Side-chain swaps in an antibody Fv against a viral tail protein

The target is a tail protein from a viral metagenome: MATYQIGETVICSITVKDSDGALQNAATSMNVAISRYFPAASIIVAGTTAMTGGGSAGAYSYDFASAGNIAGKYRITYTAVDGTRTTIQDDEFELD

The starting Fv, with heavy (HC) and light (LC) chains each numbered sequentially: VH: QVQLVQSGAEVKKPGSSVKVSCKASGGSIRLHFISWVRQAPGQGLEWMGGIFLLLGLANYAQKFQGRVTITADESTSTAYMELSSLRSEDTAVYYCARTELGPDSSDALDIWGQGTMVTVSS VL: DIQMTQSPSTLSASVGDRVTITCRASQSINTNLAWYQQKPGKAPKLLIYKASTLQSGVPSRFSGSGSGTEFTLTISSLQPDDFATYYCQQYLNALYTFGGGTKVEIK

A model of the two together, with the target as the first chain:
């Protein structure tokens, strides 16, 4: 789990692959949610925020500006929608 | 083309509770942030709170913390807002609204229900 | 909660006028700002999100600008359909706040 100081930009990154392990873009959308789960649960970025990217490399990113948030433990939730298929993956970071 | 269809108008006495429903037709609510926004007669818009069912979390405006409960039922694609300890100042139209998914989407509220009038009078 | 101060509260204008509405946030919200149009008896309609991105189907005479704490909505040439109330709304940290609204009236 990476640790950042409040005020830093947290770069949320994910790579999308097809069933053969080849890089591909999400056909419909690639979205990010951020929640704090400690010390108290809160939604920080609602899960319809679109990520930037999706070129030939299948790479997506979102720059989270952490200023104005409290110290604690945060979860990133990535949602890829590709036609009828939905893939959800989590990551975590900490703010000091 | 998702529509948000809300329950009908209600007349309530002070001190009671009201529970307004918001059903999404034509789609799941799991991946969307669903908000409740009210508007008293002749007044502006006031956000009350919202739920993101995927995360199982709800956020509430500080003004309504402790009086409002927002829930959702994925199996019926329905969100609910319950406001307790009603006062005459709670007379308003209550809207549900949600975000939309897409390659350039944001957390702004782009799909709105028709509104539910709640009247609090003795 | 982040406070949104919207001005003016009421604005009288004629068809063809350039109209500017401002919103100020009590702290930086980066570009987490939306603008809505509301007509009497109707739900609000999203016009602009991410401070400056037009929602699909919104006429190009509408534009938004700003970041941080200061934001503007501009209608370059007011049309009869544009007489309505406009709201700004911040959505930082999924804790939404609306401005007080600006009623645009026929002069």
């Amino acid at each position: 789990m990476a640790t950042y100081q409040i005020g830093e930009t947290v770069i949320c990154s994910i790579t999308v692959k097809d069933s053969d392990g080849a890089l591909q873009n999400a056909a419909t959308s690639m979205n990010v949610a951020i929640s704090r789960y400690f010390p108290a649960a809160s939604i920080i970025v609602a899960g319809t925020t679109a990520m930037t990217g999706g070129g030939s490399a299948g790479a997506y990113s979102y720059d989270f500006a952490s200023a104005g948030n409290i110290a604690g433990k945060y979860r990133i939730t990535y949602t890829a929608v590709d036609g009828t298929r939905t893939t959800i993956q989590d990551d975590e970071f900490e703010l000091d | 083309q998702v529509q948000l269809v809300q329950s009908g108008a209600e007349v309530k006495k002070p001190g009671s509770s009201v529970k307004v429903s918001c059903k999404a037709s034509g789609g799941s609510i799991r991946l969307h942030f669903i908000s409740w926004v009210r508007q008293a007669p002749g007044q502006g818009l006031e956000w009350m709170g919202g739920i993101f069912l995927l995360l199982g979390l709800a956020n509430y405006a500080q003004k309504f913390q402790g009086r409002v409960t927002i829930t959702a039922d994925e199996s019926t694609s329905t969100a609910y807002m319950e406001l307790s300890s009603l006062r005459s100042e709670d007379t308003a139209v209550y809207y549900c609204a949600r975000t939309e998914l897409g390659p350039d989407s944001s957390d702004a509220l782009d799909i709105w229900g028709q509104g539910t009038m709640v009247t609090v009078s003795s | 909660d982040i406070q949104m101060t919207q001005s003016p509260s009421t604005l009288s204008a004629s068809v063809g006028d350039r109209v500017t509405i401002t919103c100020r946030a009590s702290q930086s919200i980066n570009t987490n700002l939306a603008w809505y149009q509301q007509k009497p008896g109707k739900a609000p309609k999203l016009l602009i999100y991410k401070a400056s991105t037009l929602q699909s189907g919104v006429p190009s005479r509408f534009s938004g600008s700003g970041s941080g704490t200061e934001f503007t909505l501009t209608i370059s040439s007011l049309q009869p359909d544009d007489f309505a109330t406009y709201y700004c709304q911040q959505y930082l940290n999924a804790l939404y706040t609306f401005g007080g609204g600006t009623k645009v009236e026929i002069k």

All structures and binding changes here are computed predictions, not laboratory measurements.

LC A94 rests against target I43. Is this binder improved by LC A94->F?

Prediction: It appears not; binding worsens sharply. The variant cannot be placed on the target with confidence. A space that suits a methyl group probably cannot hold a phenyl ring. The starting design remains the baseline.

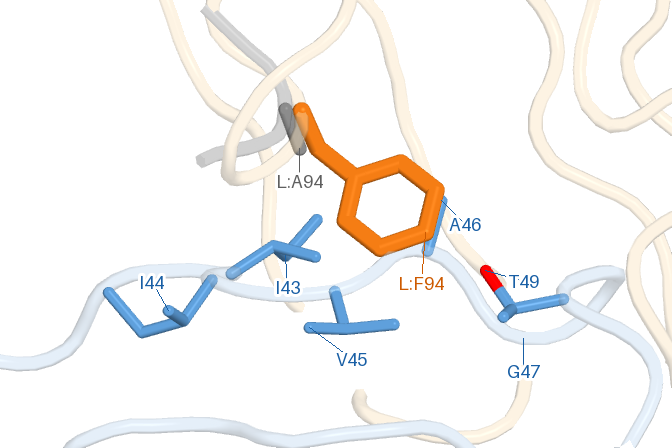
LC A94->F laid onto the starting pose near target I43, I44 and A46, with the old side chain gray, the new one orange and target residues blue. In every panel, a dashed line is a polar contact in that particular model; the text counts only contacts that most of the models share.

HC L55 lies against target T77, and HC A58 grazes target I43. What verdict would you give HC L55->Q with A58->V?

Prediction: Neutral; binding is about flat. HC Q55 hydrogen-bonds to target S35, while HC V58 stays marginal. The new polar contact may offset the lost packing. Neither swap is kept.

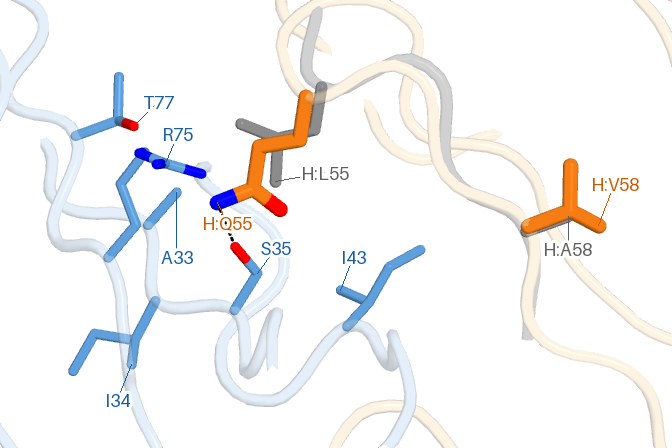
HC L55->Q and A58->V near target S35, I43 and T77.

HC L54 touches target I88, and HC D107 hydrogen-bonds to target A46, T48 and T49. How would HC L54->V with D107->H change the interaction?

Prediction: It would weaken it, so the baseline stands. Valine still reaches target I88, and histidine bonds to T48 and T49, but the bonds to the A46 and T48 backbone disappear. Nearby packing shifts, with HC F33 leaving target I43 and A46. The bulkier histidine may fit this loop poorly, though neither swap is tested alone.

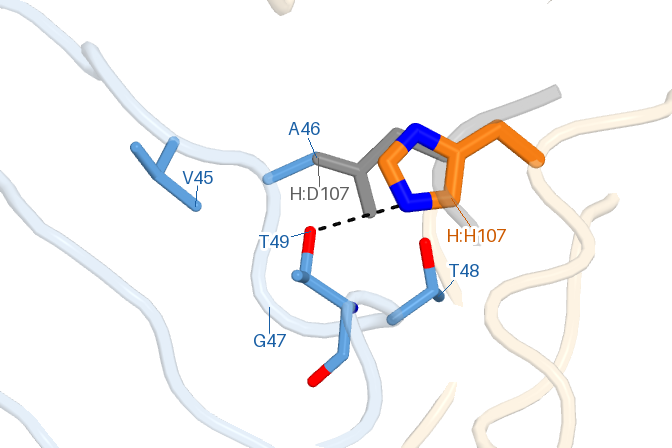
HC D107->H beside target A46, T48 and T49.

HC N59 hydrogen-bonds to target S42 and I43, HC T99 to target T48, and HC S105 to target N31, T48 and A50. Is binding preserved with HC N59->I, T99->R and S105->T?

Prediction: No, it is greatly reduced, and the swaps are dropped. No reliable complex emerges. Isoleucine lacks a hydrogen-bonding side chain and arginine is much longer than threonine, so lost bonds and crowding are both plausible causes.

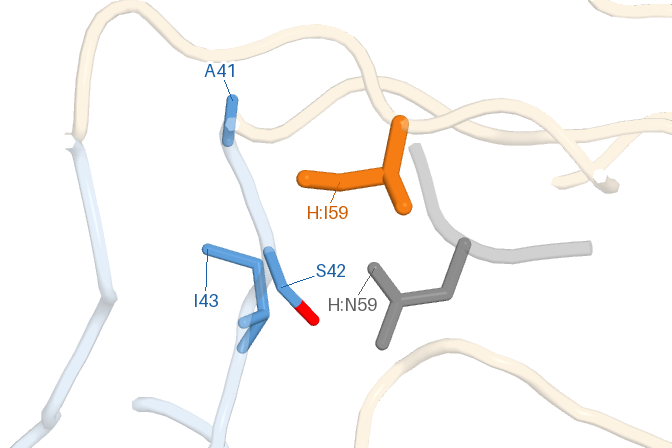
HC N59->I beside target A41, S42 and I43.

HC A58 only brushes target I43, whereas HC T99 both packs against and bonds to target T48. Do HC A58->W and T99->S improve the binder?

Prediction: It appears not; binding falls far below the baseline. Tryptophan finds no stable contact, and serine hardly reaches target T48. HC L31 also leaves target T79, and HC S105 loses its bond to target N31. Threonine's methyl group may hold its hydroxyl in place, although the large tryptophan could also be responsible.

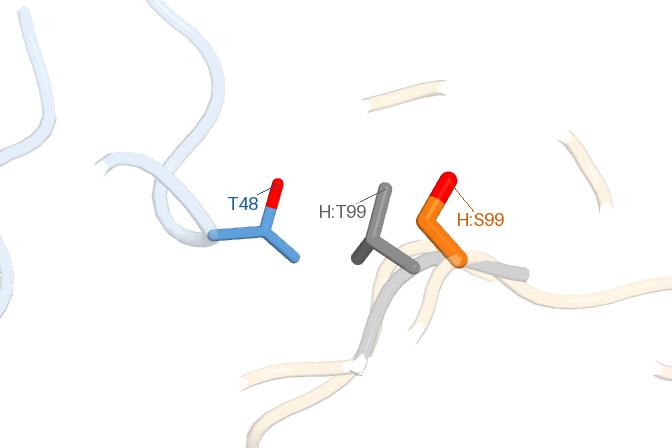
HC T99->S beside target T48.

HC D104 makes only glancing contact with target A50. What verdict would you give HC D104->I?

Prediction: Neutral; binding is essentially level, and the swap is not kept. Isoleucine has no lasting target contact, suggesting that this side chain contributes little whether charged or hydrophobic.

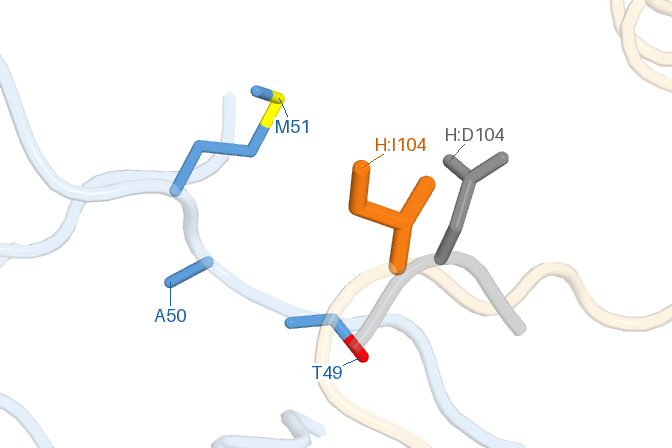
HC D104->I near target T49, A50 and M51.

HC L57 sits against target I43, while the backbones of HC S106 and LC N93 bond to target T48 and I44, respectively. How would HC L57->S, HC S106->Q and LC N93->Y change the interaction?

Prediction: It would weaken it severely, leaving the baseline in place. The variant has no dependable binding pose. Losing hydrophobic cover on target I43 is one likely cause, but the larger glutamine and tyrosine might also disturb the backbone bonds.

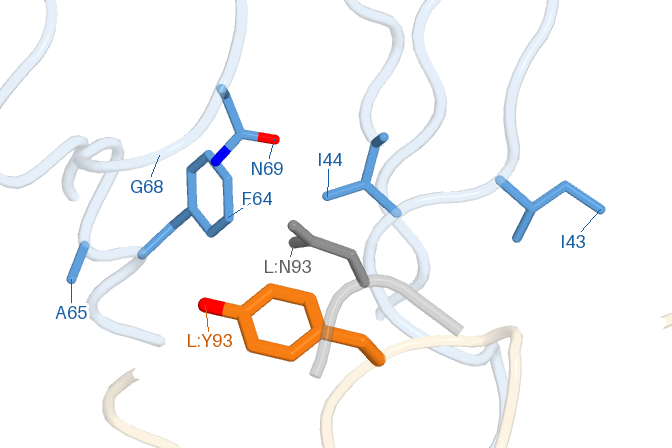
LC N93->Y near target I43, I44 and F64.

HC T99 hydrogen-bonds to target T48, and LC N93 pairs backbone to backbone with target I44. Is binding preserved with HC T99->I and LC N93->L?

Prediction: No, it is reduced, and both swaps are discarded. Isoleucine keeps the packing on target T48 without the hydrogen bond, and leucine merely skims target I44. HC L101 and P103 gain contacts, while HC L31, F33 and S105 lose some. The missing hydrogen bonds may outweigh the added packing.

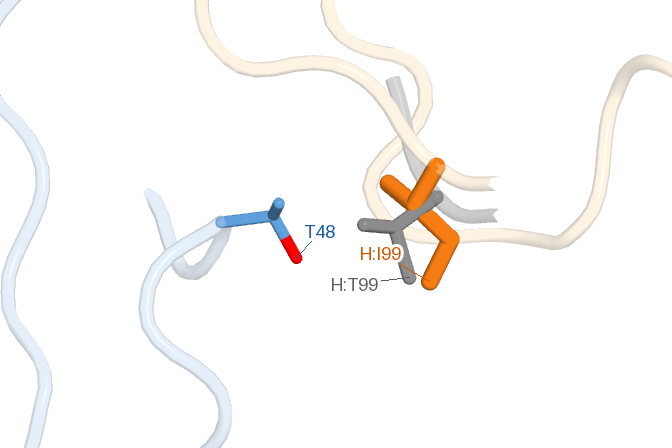
HC T99->I beside target T48.

HC L57 covers the side chain of target I43. Is the binder improved by HC L57->N alone?

Prediction: It appears not; binding drops steeply, so leucine stays. No trustworthy pose is found. Asparagine is close to leucine in size but polar, which points to a need for hydrophobic contact here and agrees with the earlier serine variant.

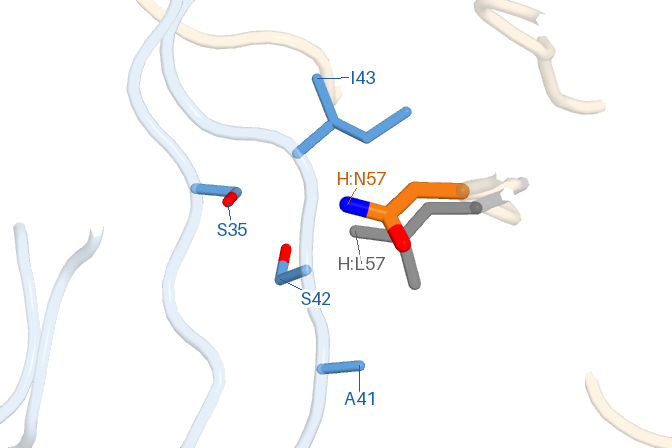
HC L57->N near target S35, S42 and I43.

LC N32 has no consistent contact with the target. What verdict would you give LC N32->D?

Prediction: Neutral; binding hardly moves, and the baseline is unchanged. Aspartate makes no stable contact either, so its charge is probably too distant to matter.

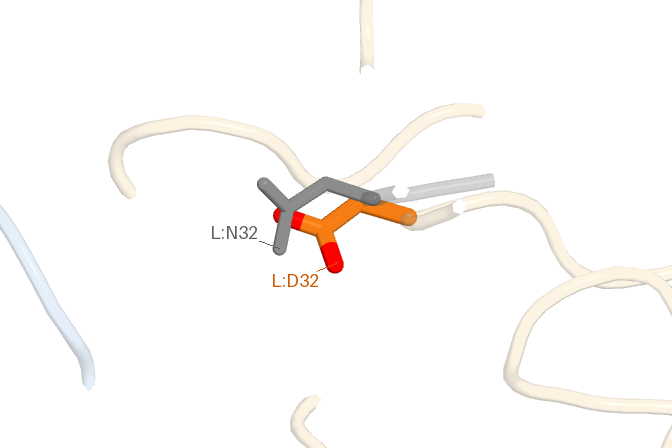
LC N32->D, with no target residue close enough to draw.

HC D107 bonds to target A46, T48 and T49, while HC D110 and LC L95 make no lasting target contact. How would HC D107->N, HC D110->E and LC L95->I change the interaction?

Prediction: It would strengthen it, and this variant becomes the baseline. Asparagine keeps the bonds to the target A46 backbone and the T48 and T49 side chains, though not those to the threonines' backbone. The other new residues stay off the target. A neutral amide may be cheaper to bury against this uncharged loop than aspartate, and a closer fit than histidine. The contacts alone do not explain the gain, and any of the swaps could contribute.

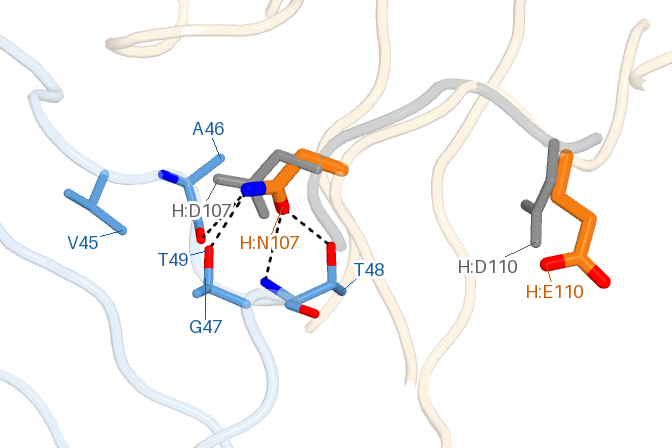
HC D107->N and D110->E, with target A46, T48 and T49.

HC E100 just grazes target T48. Is binding preserved in the HC E100->Q variant?

Prediction: Preserved and improved, so the swap joins the baseline. Glutamine remains at the fringe. HC S106 gains a backbone-to-backbone bond with target T48 as HC S105 loses its bond there, and HC L55 and L101 lose packing on target T77 and N31, respectively. Removing the charge may let CDR-H3 settle more favourably against the target loop.

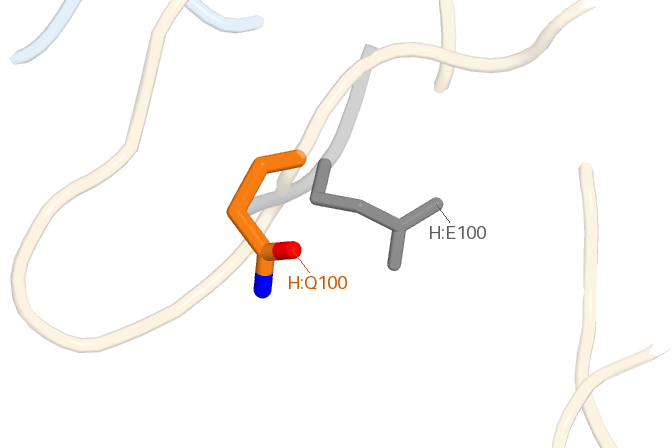
HC E100->Q, with no target residue close enough to draw.

In this baseline, HC F52 lies against target A33 and G47, and LC Y91 has no stable target contact. Is the binder improved by HC F52->S with LC Y91->D?

Prediction: It appears so, and both swaps are carried forward. Serine only brushes target I43, and aspartate stays off the target. However, HC L54 now reaches target T77, and HC L55 reaches target A33 and I43. Removing the phenyl ring may let these leucines move in, although the LC swap's share is unknown.

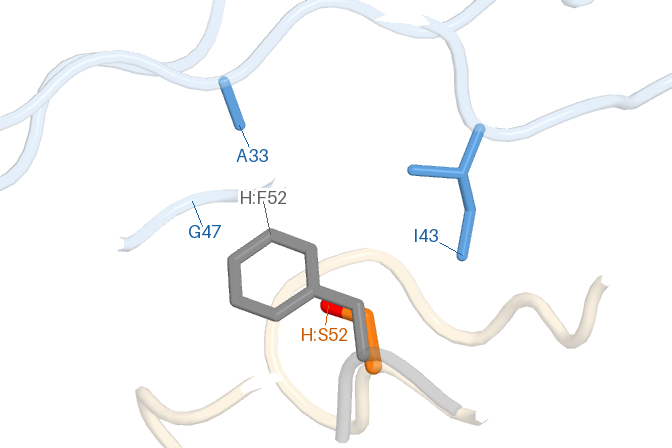
HC F52->S near target A33, I43 and G47.

HC G102 skims target T28 and S29, HC S105 bonds to target N31 and touches T48, and LC N93 now only grazes target I44. What verdict would you give HC G102->S, HC S105->F and LC N93->Y?

Prediction: Unfavourable; binding goes far down, and the baseline holds. The new serine stays marginal, while phenylalanine packs against target T48 and tyrosine against target I44. Despite further packing nearby, the bond to target N31 is gone, as is the backbone pairing of HC S106 with target T48. The rings may displace well-aligned polar contacts.

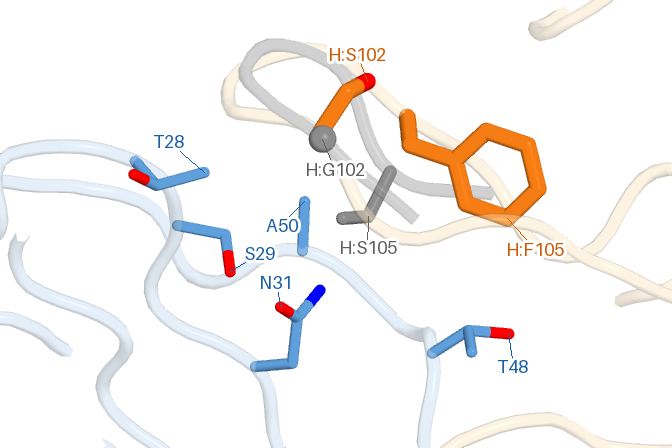
HC S105->F and G102->S near target S29, N31 and T48.

HC F33 rests on target I43 and A46, while HC R30 and S52 lightly touch target I88 and I43, respectively. How would HC R30->G, F33->W and S52->T change the interaction?

Prediction: It would weaken it, so none is kept. Glycine has no stable contact, while tryptophan and threonine keep their predecessors' partners. HC N107 gains a bond to the target T49 backbone, and HC L57 leaves target S42. These small shifts do not clearly explain the decline.

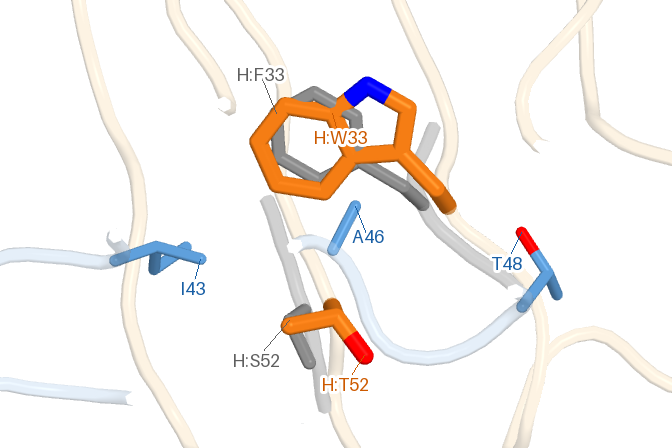
HC F33->W and S52->T near target I43, A46 and T48.

The best design carries HC F52->S, E100->Q, D107->N and D110->E, with LC Y91->D and L95->I. It has a confidently modelled interface and is predicted to bind far better than the start: VH: QVQLVQSGAEVKKPGSSVKVSCKASGGSIRLHFISWVRQAPGQGLEWMGGISLLLGLANYAQKFQGRVTITADESTSTAYMELSSLRSEDTAVYYCARTQLGPDSSNALEIWGQGTMVTVSS VL: DIQMTQSPSTLSASVGDRVTITCRASQSINTNLAWYQQKPGKAPKLLIYKASTLQSGVPSRFSGSGSGTEFTLTISSLQPDDFATYYCQQDLNAIYTFGGGTKVEIK

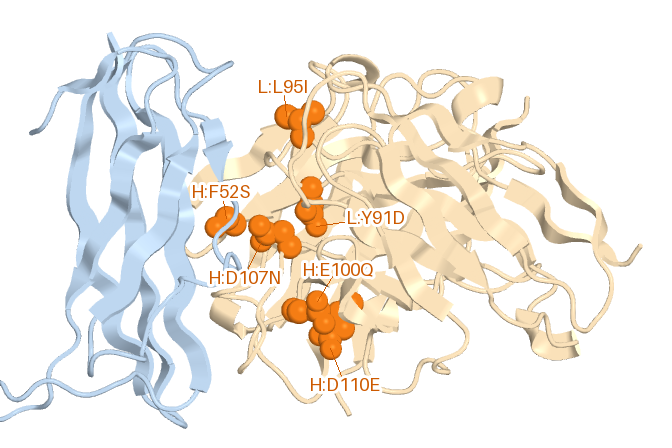
The final complex, with the target pale blue, the binder pale orange and side chains that differ from the start as orange spheres.

The predictions favour hydrophobic cover around target I43, supplied by HC F33, L55 and L57 and the small LC A94. Single swaps give the clearest support for keeping HC 57 nonpolar and LC 94 small. HC L31, L54 and L55 extend the packing across target strand residues T77, T79, T86 and I88.

Along the target loop from A46 to T49, they favour compact, neutral hydrogen-bonding residues: HC T99, S105 and N107, helped by the HC S106 backbone. HC S105 also bonds to target N31, and HC N59 to the target I43 backbone. Glutamine is preferred to glutamate at HC 100, and a small residue at HC 52 may help its neighbours pack.

The changes to avoid are a polar residue at HC 57 and a bulky ring at LC 94. Less certainly, since the evidence comes from combined swaps, the predictions also disfavour replacing HC T99 or enlarging HC S105 or LC N93.